User: The target is an anti-sigma B factor antagonist from Gammaproteobacteria: MNEINNDREVMSFEGDMTIYTAESIKQDLFSEISKKKHIDVDLSDVSEFDTAGFQALIFGKKYASDSGIELRICGASEAVSEVFQLYGMSDVLESHHES

The starting nanobody is: QVQLQESGGGLVQAGGSLRLSCAASGTFGIILIMGWYRQAPGKEREFVATINIFGRTKYADSVKGRFTISRDNAKNTVYLQMNSLKPEDTAVYYCAVNAFDSETGELIPGYWGQGTQVTVSS

In silico complex, binder last:
């Protein structure tokens, strides 16, 4: 079993996580995961959030998990939280409340 | 489009066990949540168990400790191991998934299977 680097990266997003930006967001997440560091994603300043933004986050978190990387969502705006709640995935937002 | 194929239902004596399977096929994106619901004659459909893509599970209180849900992401298949079956578990069991539509990108919250009958005799 290989230990993951204890250094954590914080990625902050703001503004739009939508169909127009989702592919760029996915590529940024995949790039950070390839560095083999745990990732905290702060979405507190995301003002627009749609299904494409949601998919980008889910793909990223799944890919991180498959690679042994913990991707936590450490903050979420109301726009983000509403979409996660709509899709029954709010527990993904709550998991970062544990140490 | 998602097609769901349930199997594993049947007639079993009280105290017995059954394992249900449901394989998802067709054209779809990520399957976020897979689950089981049941409907007894004359009753509303009720939640039994779900498992999300990250392995987190939820169970109805009436089945906790007796039923175990699991999923095989490589086969897009969900299982329900039902132990210590009781006559009140008699119902049609439906597989359900929430999956993204590969063409529109929308999450479709209710792809349903055709159901499989589980009958528990005393």
């Amino acid at each position: 079993m290989n230990e993951i680097n204890n250094d954590r990266e914080v990625m902050s997003f703001e503004g739009d996580m939508t169909i127009y930006t989702a592919e760029s967001i996915k590529q940024d997440l995949f790039s950070e995961i390839s560095k083999k560091k745990h990732i905290d994603v702060d979405l507190s300043d995301v003002s627009e959030f749609d299904t494409a933004g949601f998919q980008a986050l889910i793909f990223g978190k799944k890919y991180a998990s498959d690679s042994g990387i913990e991707l936590r969502i450490c903050g979420a705006s109301e726009a983000v939280s509403e979409v996660f709640q709509l899709y029954g995935m709010s527990d993904v937002l709550e998991s970062h409340h544990e140490s | 489009q998602v097609q769901l194929q349930e199997s594993g239902g049947g007639l079993v004596q009280a105290g017995g066990s059954l394992r249900l399977s449901c394989a998802a096929s067709g054209t779809f994106g990520i399957i976020l949540i897979m689950g089981w619901y049941r409907q007894a004659p004359g009753k509303e459909r009720e939640f039994v168990a779900t498992i999300n893509i990250f392995g987190r599970t939820k169970y109805a209180d009436s089945v906790k400790g007796r039923f175990t849900i699991s999923r095989d992401n490589a086969k897009n298949t969900v299982y329900l191991q039902m132990n210590s079956l009781k006559p009140e578990d008699t119902a049609v069991y439906y597989c359900a998934v929430n999956a993204f539509d590969s063409e529109t990108g929308e999450l479709i919250p209710g792809y349903w299977g055709q159901g499989t009958q589980v009958t528990v005799s005393s």

Where do they meet?

Reply: On a largely helical, hydrophobic patch. Binder Phe54, in CDR2, lies among target Ile58, Lys61, Lys62, Met89 and Val92. CDR1's Leu32 meets target Phe54 and Met89. In CDR3, Phe100 covers target Thr51, Phe54 and Gln55, while Leu107 rests against target Tyr87. Numbering is sequential along each chain, not by an antibody scheme. Nothing here is measured: structures and outcomes alike are model predictions.

User: What does the nanobody substitution pair Leu32Asp + Phe54Asn do?

Reply: It underperforms the start badly in silico. The model cannot place it reliably, plausibly because two greasy side chains facing target Met89 become small and polar, and so costly to bury.

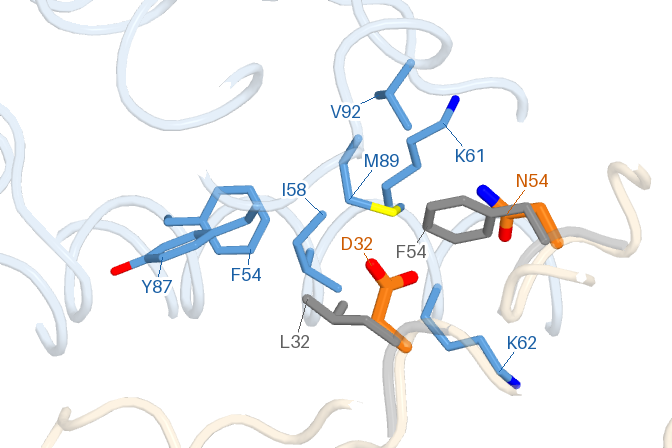
Phe54Asn and Leu32Asp are overlaid on the earlier pose near target Phe54, Ile58 and Met89, with old side chains gray, new ones orange and target residues blue. In every panel, a dashed line is a polar contact in that particular model; a bond that most other predictions lack is treated as absent in the text.

User: And Ile30Arg + Leu32Thr + Phe54Ile + Leu107Gly?

Reply: Binding is far less likely, by the model, and no dependable complex emerges. All three loops give up hydrophobic surface, including the side chain against target Tyr87, but no single substitution can be blamed.

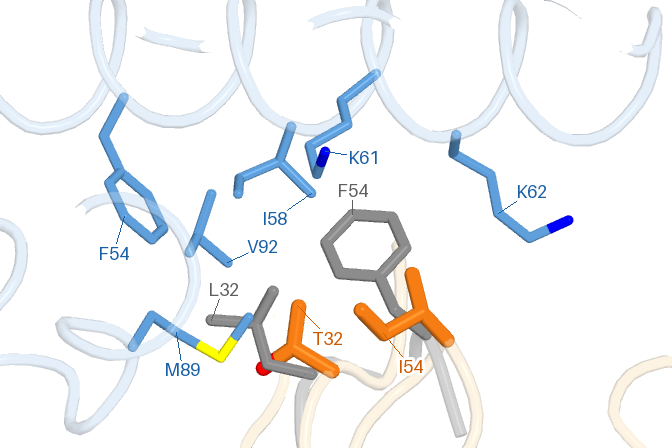
Phe54Ile and Leu32Thr are overlaid on the earlier pose near target Phe54, Ile58 and Met89.

User: What about Leu32Ile + Arg56Lys + Asn98Asp + Phe100Tyr?

Reply: This also greatly underperforms in silico. The changes look modest, such as an added hydroxyl on the ring facing target Gln55, and without a trustworthy structure, contacts cannot explain the drop.

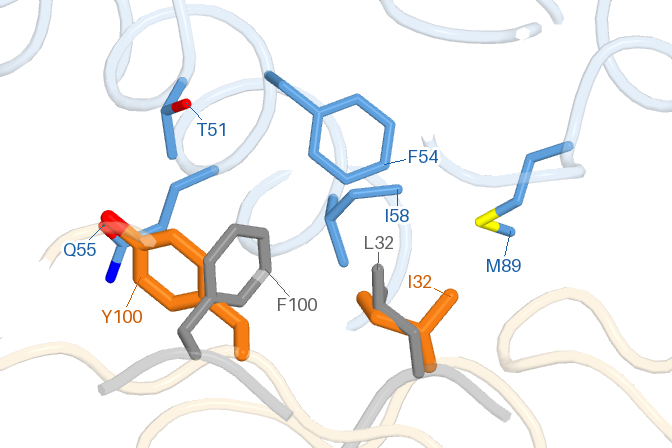
Phe100Tyr and Leu32Ile appear with target Phe54, Gln55 and Met89.

User: How does Leu32His + Phe54Trp fare?

Reply: The model finds it much less likely to bind, with its placement uncertain. Histidine may be too polar beside target Met89, or tryptophan too bulky between target Ile58 and Val92.

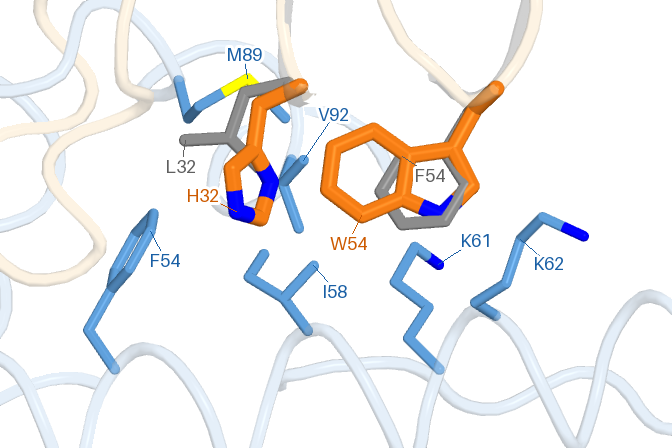
Phe54Trp and Leu32His are overlaid on the earlier pose near target Ile58, Met89 and Val92.

User: And Leu32Ile + Ser102Thr + Gly105Arg + Leu107Ile?

Reply: It far outperforms the start in silico and becomes the current lead. Where glycine only grazes the surface, Arg105 stretches across target Thr51, Ala52 and Gln55, with a hydrogen bond to that glutamine and a backbone hydrogen bond with target Tyr87. Thr102, unlike serine, meets target Phe59 and makes a backbone hydrogen bond with target Gln55. Ile107 retains target Tyr87, while Ile32 only brushes target Met89. The wider CDR3 footprint probably helps, though this round isolates no substitution.

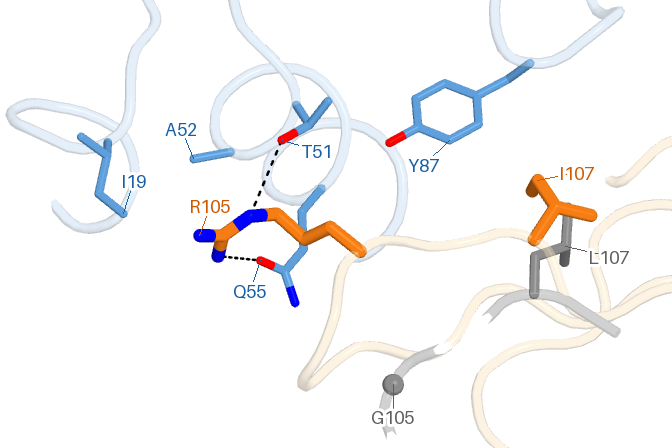
Gly105Arg and Leu107Ile appear near target Thr51, Gln55 and Tyr87, with the old binder overlaid on the new pose.

User: What does Arg56Tyr + Thr57Ala do to that lead?

Reply: It makes binding more likely, by the model, so both carry forward. In CDR2, Arg56 hydrogen-bonds to target His96 and the backbone of target Asp91 and Glu94. Tyr56 gives up those bonds but stays against target Asp91 and Val92, where a ring may fit better. Position 57 has no lasting contact either way, yet could contribute indirectly.

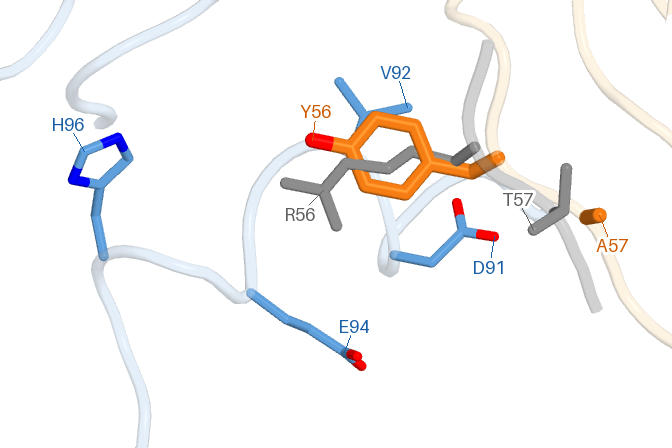
Arg56Tyr and Thr57Ala appear with target Asp91, Val92, Glu94 and His96.

User: How about Ile33Val + Phe100Tyr + Thr102Ser + Arg105Gly?

Reply: In silico, it underperforms the current lead by a wide margin. The reversions at 102 and 105 erase those positions' contacts. Tyr100 hydrogen-bonds to target Gln55 but leaves target Phe54 and Tyr87, while position 33 stays disengaged. A shrunken CDR3 interface is the likely cause.

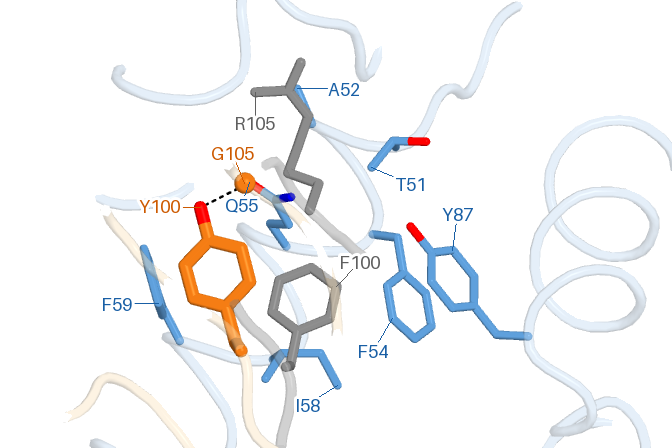
Phe100Tyr and Arg105Gly appear with target Thr51, Phe54, Gln55 and Tyr87.

User: And Phe100Leu alone?

Reply: It is less likely to bind, by the model. Leucine keeps target Phe54 and Gln55 but trades target Tyr87 for Ile58, and binder Arg105 loses a hydrogen bond to target Thr51. Phenylalanine may span the two target rings better.

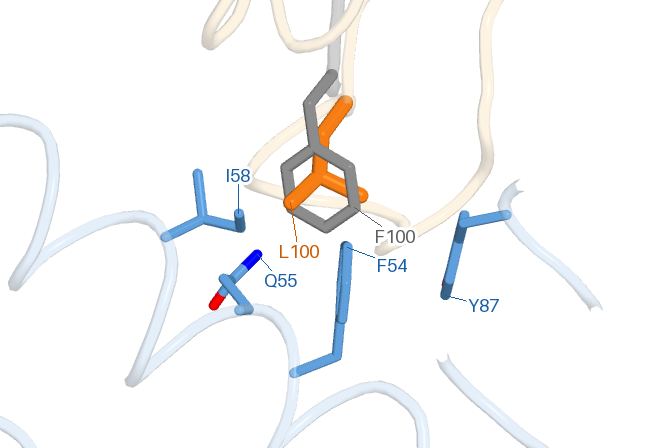
Phe100Leu appears with target Phe54, Gln55, Ile58 and Tyr87.

User: What comes of Tyr56Trp?

Reply: It underperforms in silico. The larger ring moves from target Asp91 and Val92 to target Ile73, Phe84 and Met89. Binder Phe54 shifts off target Val92 toward Leu71 and Phe84, and binder Asn52 loses its hydrogen bond to target Asp91. The new hydrophobic contacts apparently do not repay that rearrangement.

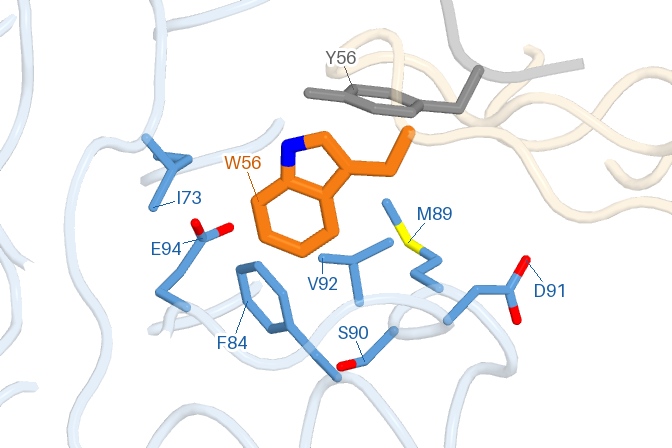
Tyr56Trp appears with target Ile73, Phe84, Met89, Asp91 and Val92.

User: And Glu103Gly + Ile107Val?

Reply: The model rates binding less likely. Val107 still reaches target Tyr87, but target Gln55 loses both its faint contact with position 103 and its backbone hydrogen bond with binder Thr102. Glycine may loosen CDR3.

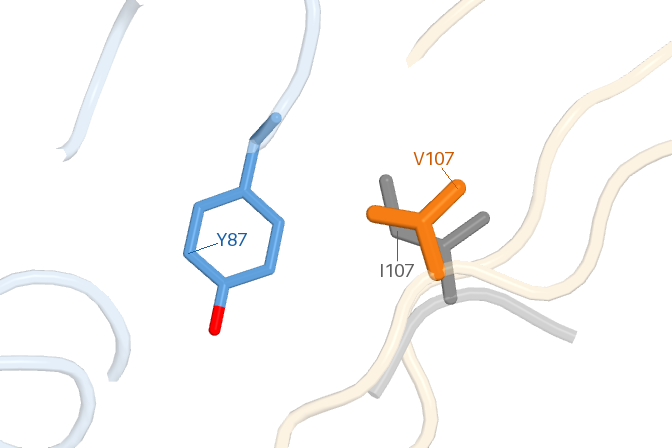
Ile107Val appears with target Tyr87.

User: What about Ile53Val + Thr102Val + Glu103Arg + Arg105Gly?

Reply: It underperforms heavily in silico, with no reliable placement. Losing the arginine's reach over target Thr51, Ala52 and Gln55 is a plausible cause, though the accompanying substitutions may matter too.

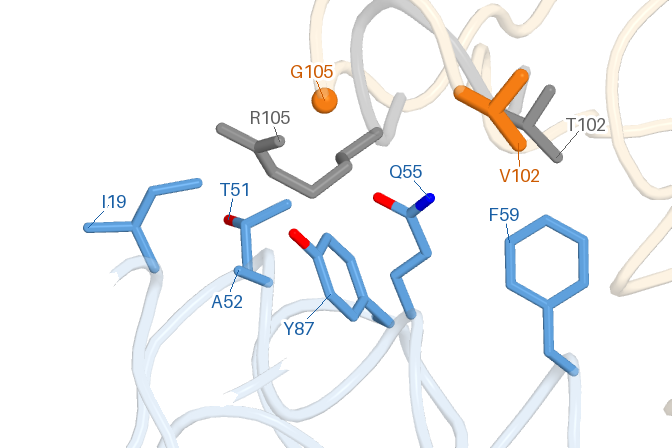
Arg105Gly and Thr102Val appear with target Thr51, Gln55, Phe59 and Tyr87.

User: How does Ile30Arg + Asn52Val + Phe54Thr + Thr102Asp do?

Reply: By the model, it is far less likely to bind, and its pose is unresolved. It removes CDR2's phenyl ring and the amide bonding to target Asp91, and puts charges at two positions touching target Phe59. Any of these could hurt.

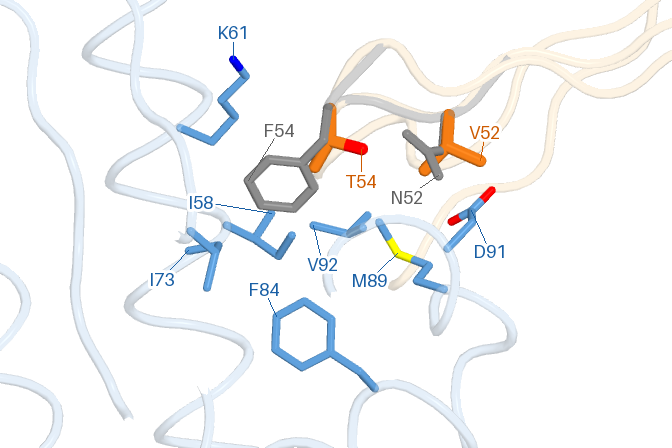
Phe54Thr and Asn52Val are overlaid on the earlier pose near target Ile58, Met89 and Asp91.

User: And Ala99Leu?

Reply: This outperforms the current lead in silico and replaces it. Neither side chain at this CDR3 position steadily touches the target. Elsewhere, binder Ile53 gains target Ile58, and binder Arg105 loses its hydrogen bond to target Thr51. Contacts do not clearly explain the gain; leucine might brace the loop.

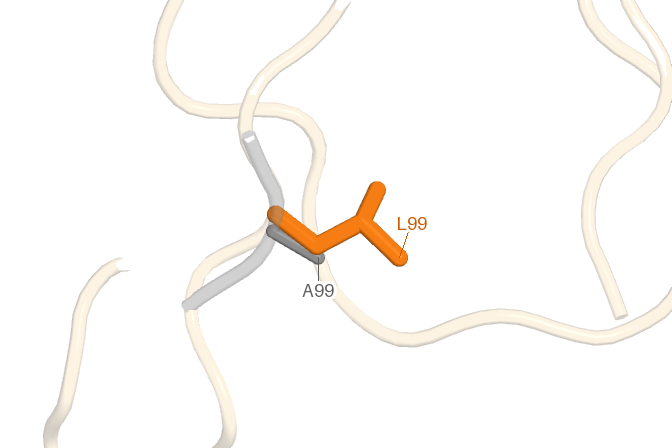
Ala99Leu appears with no target residue close enough to draw.

User: What does Phe54Leu do?

Reply: Binding becomes much less likely, by the model, which settles on no clear arrangement. Phenylalanine here contacts target Ile58, Lys61, Ile73, Met89 and Val92. Because leucine is also greasy, this isolated substitution suggests that the ring's size and flat shape matter.

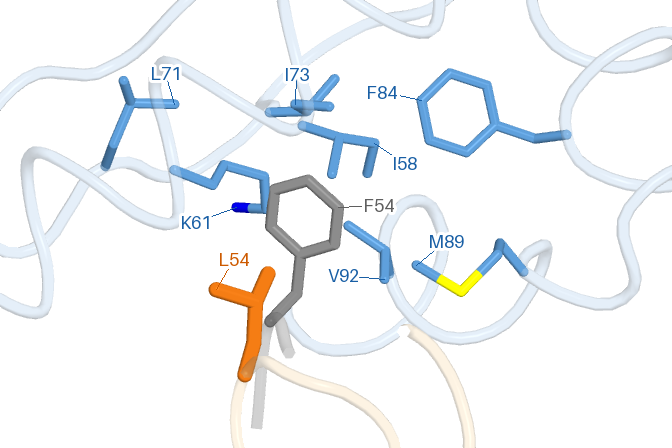
Phe54Leu appears with target Ile58, Lys61, Ile73, Met89 and Val92.

User: And Asp101Pro + Thr102Tyr?

Reply: The pair sharply underperforms in silico, leaving the complex uncertain. Asp101 only skims target Gln55, but proline could distort CDR3, and tyrosine may crowd the spot where threonine meets target Phe59.

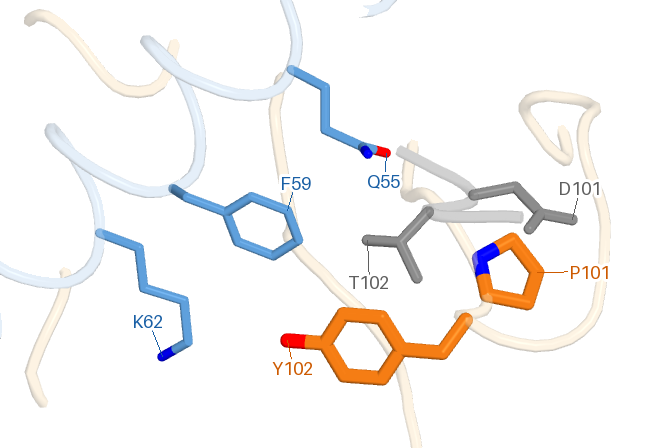
Thr102Tyr and Asp101Pro are overlaid on the earlier pose near target Gln55, Phe59 and Lys62.

User: What about Phe54Gly + Arg105His?

Reply: It is far less likely to bind, by the model, and cannot be positioned with confidence. Glycine presumably vacates the hollow by target Ile58 and Met89, while histidine lacks arginine's reach toward target Thr51.

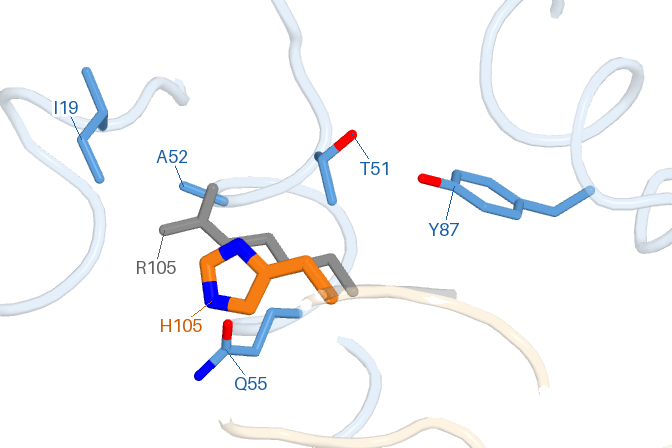
Arg105His appears with target Thr51, Ala52, Gln55 and Tyr87.

User: Which design is best overall?

Reply: The one carrying Leu32Ile + Arg56Tyr + Thr57Ala + Ala99Leu + Ser102Thr + Gly105Arg + Leu107Ile. It far outperforms the start in silico, with a confidently predicted interface: QVQLQESGGGLVQAGGSLRLSCAASGTFGIIIIMGWYRQAPGKEREFVATINIFGYAKYADSVKGRFTISRDNAKNTVYLQMNSLKPEDTAVYYCAVNLFDTETREIIPGYWGQGTQVTVSS

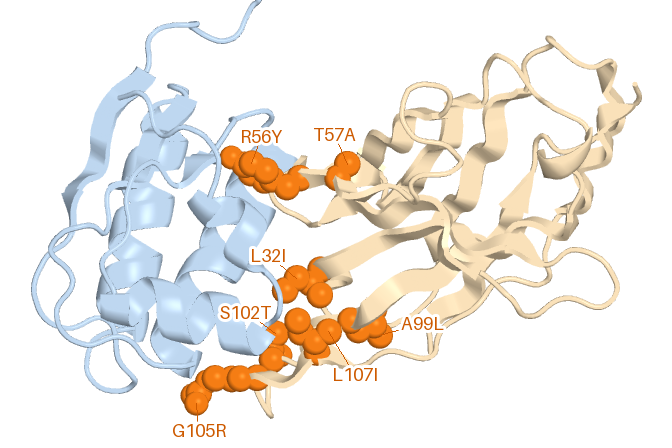
The whole final complex shows the target pale blue, the binder pale orange and side chains differing from the start as orange spheres.

User: So what does this target want from a binder?

Reply: The predictions favor two phenylalanines, each supported by a single substitution: binder Phe54 among target Ile58, Ile73, Met89 and Val92, and binder Phe100 against target Phe54 and Tyr87. Beside target Asp91, they prefer tyrosine to tryptophan at binder position 56, with binder Asn52 supplying a hydrogen bond.

They also favor, as a group, compact Thr102, long, hydrogen-bonding Arg105 and aliphatic Ile32 and Ile107 on the binder, along with its Leu99 away from the interface. They disfavor replacing either phenylalanine, and combinations that put polar residues at binder position 32 or introduce glycine or proline into CDR3.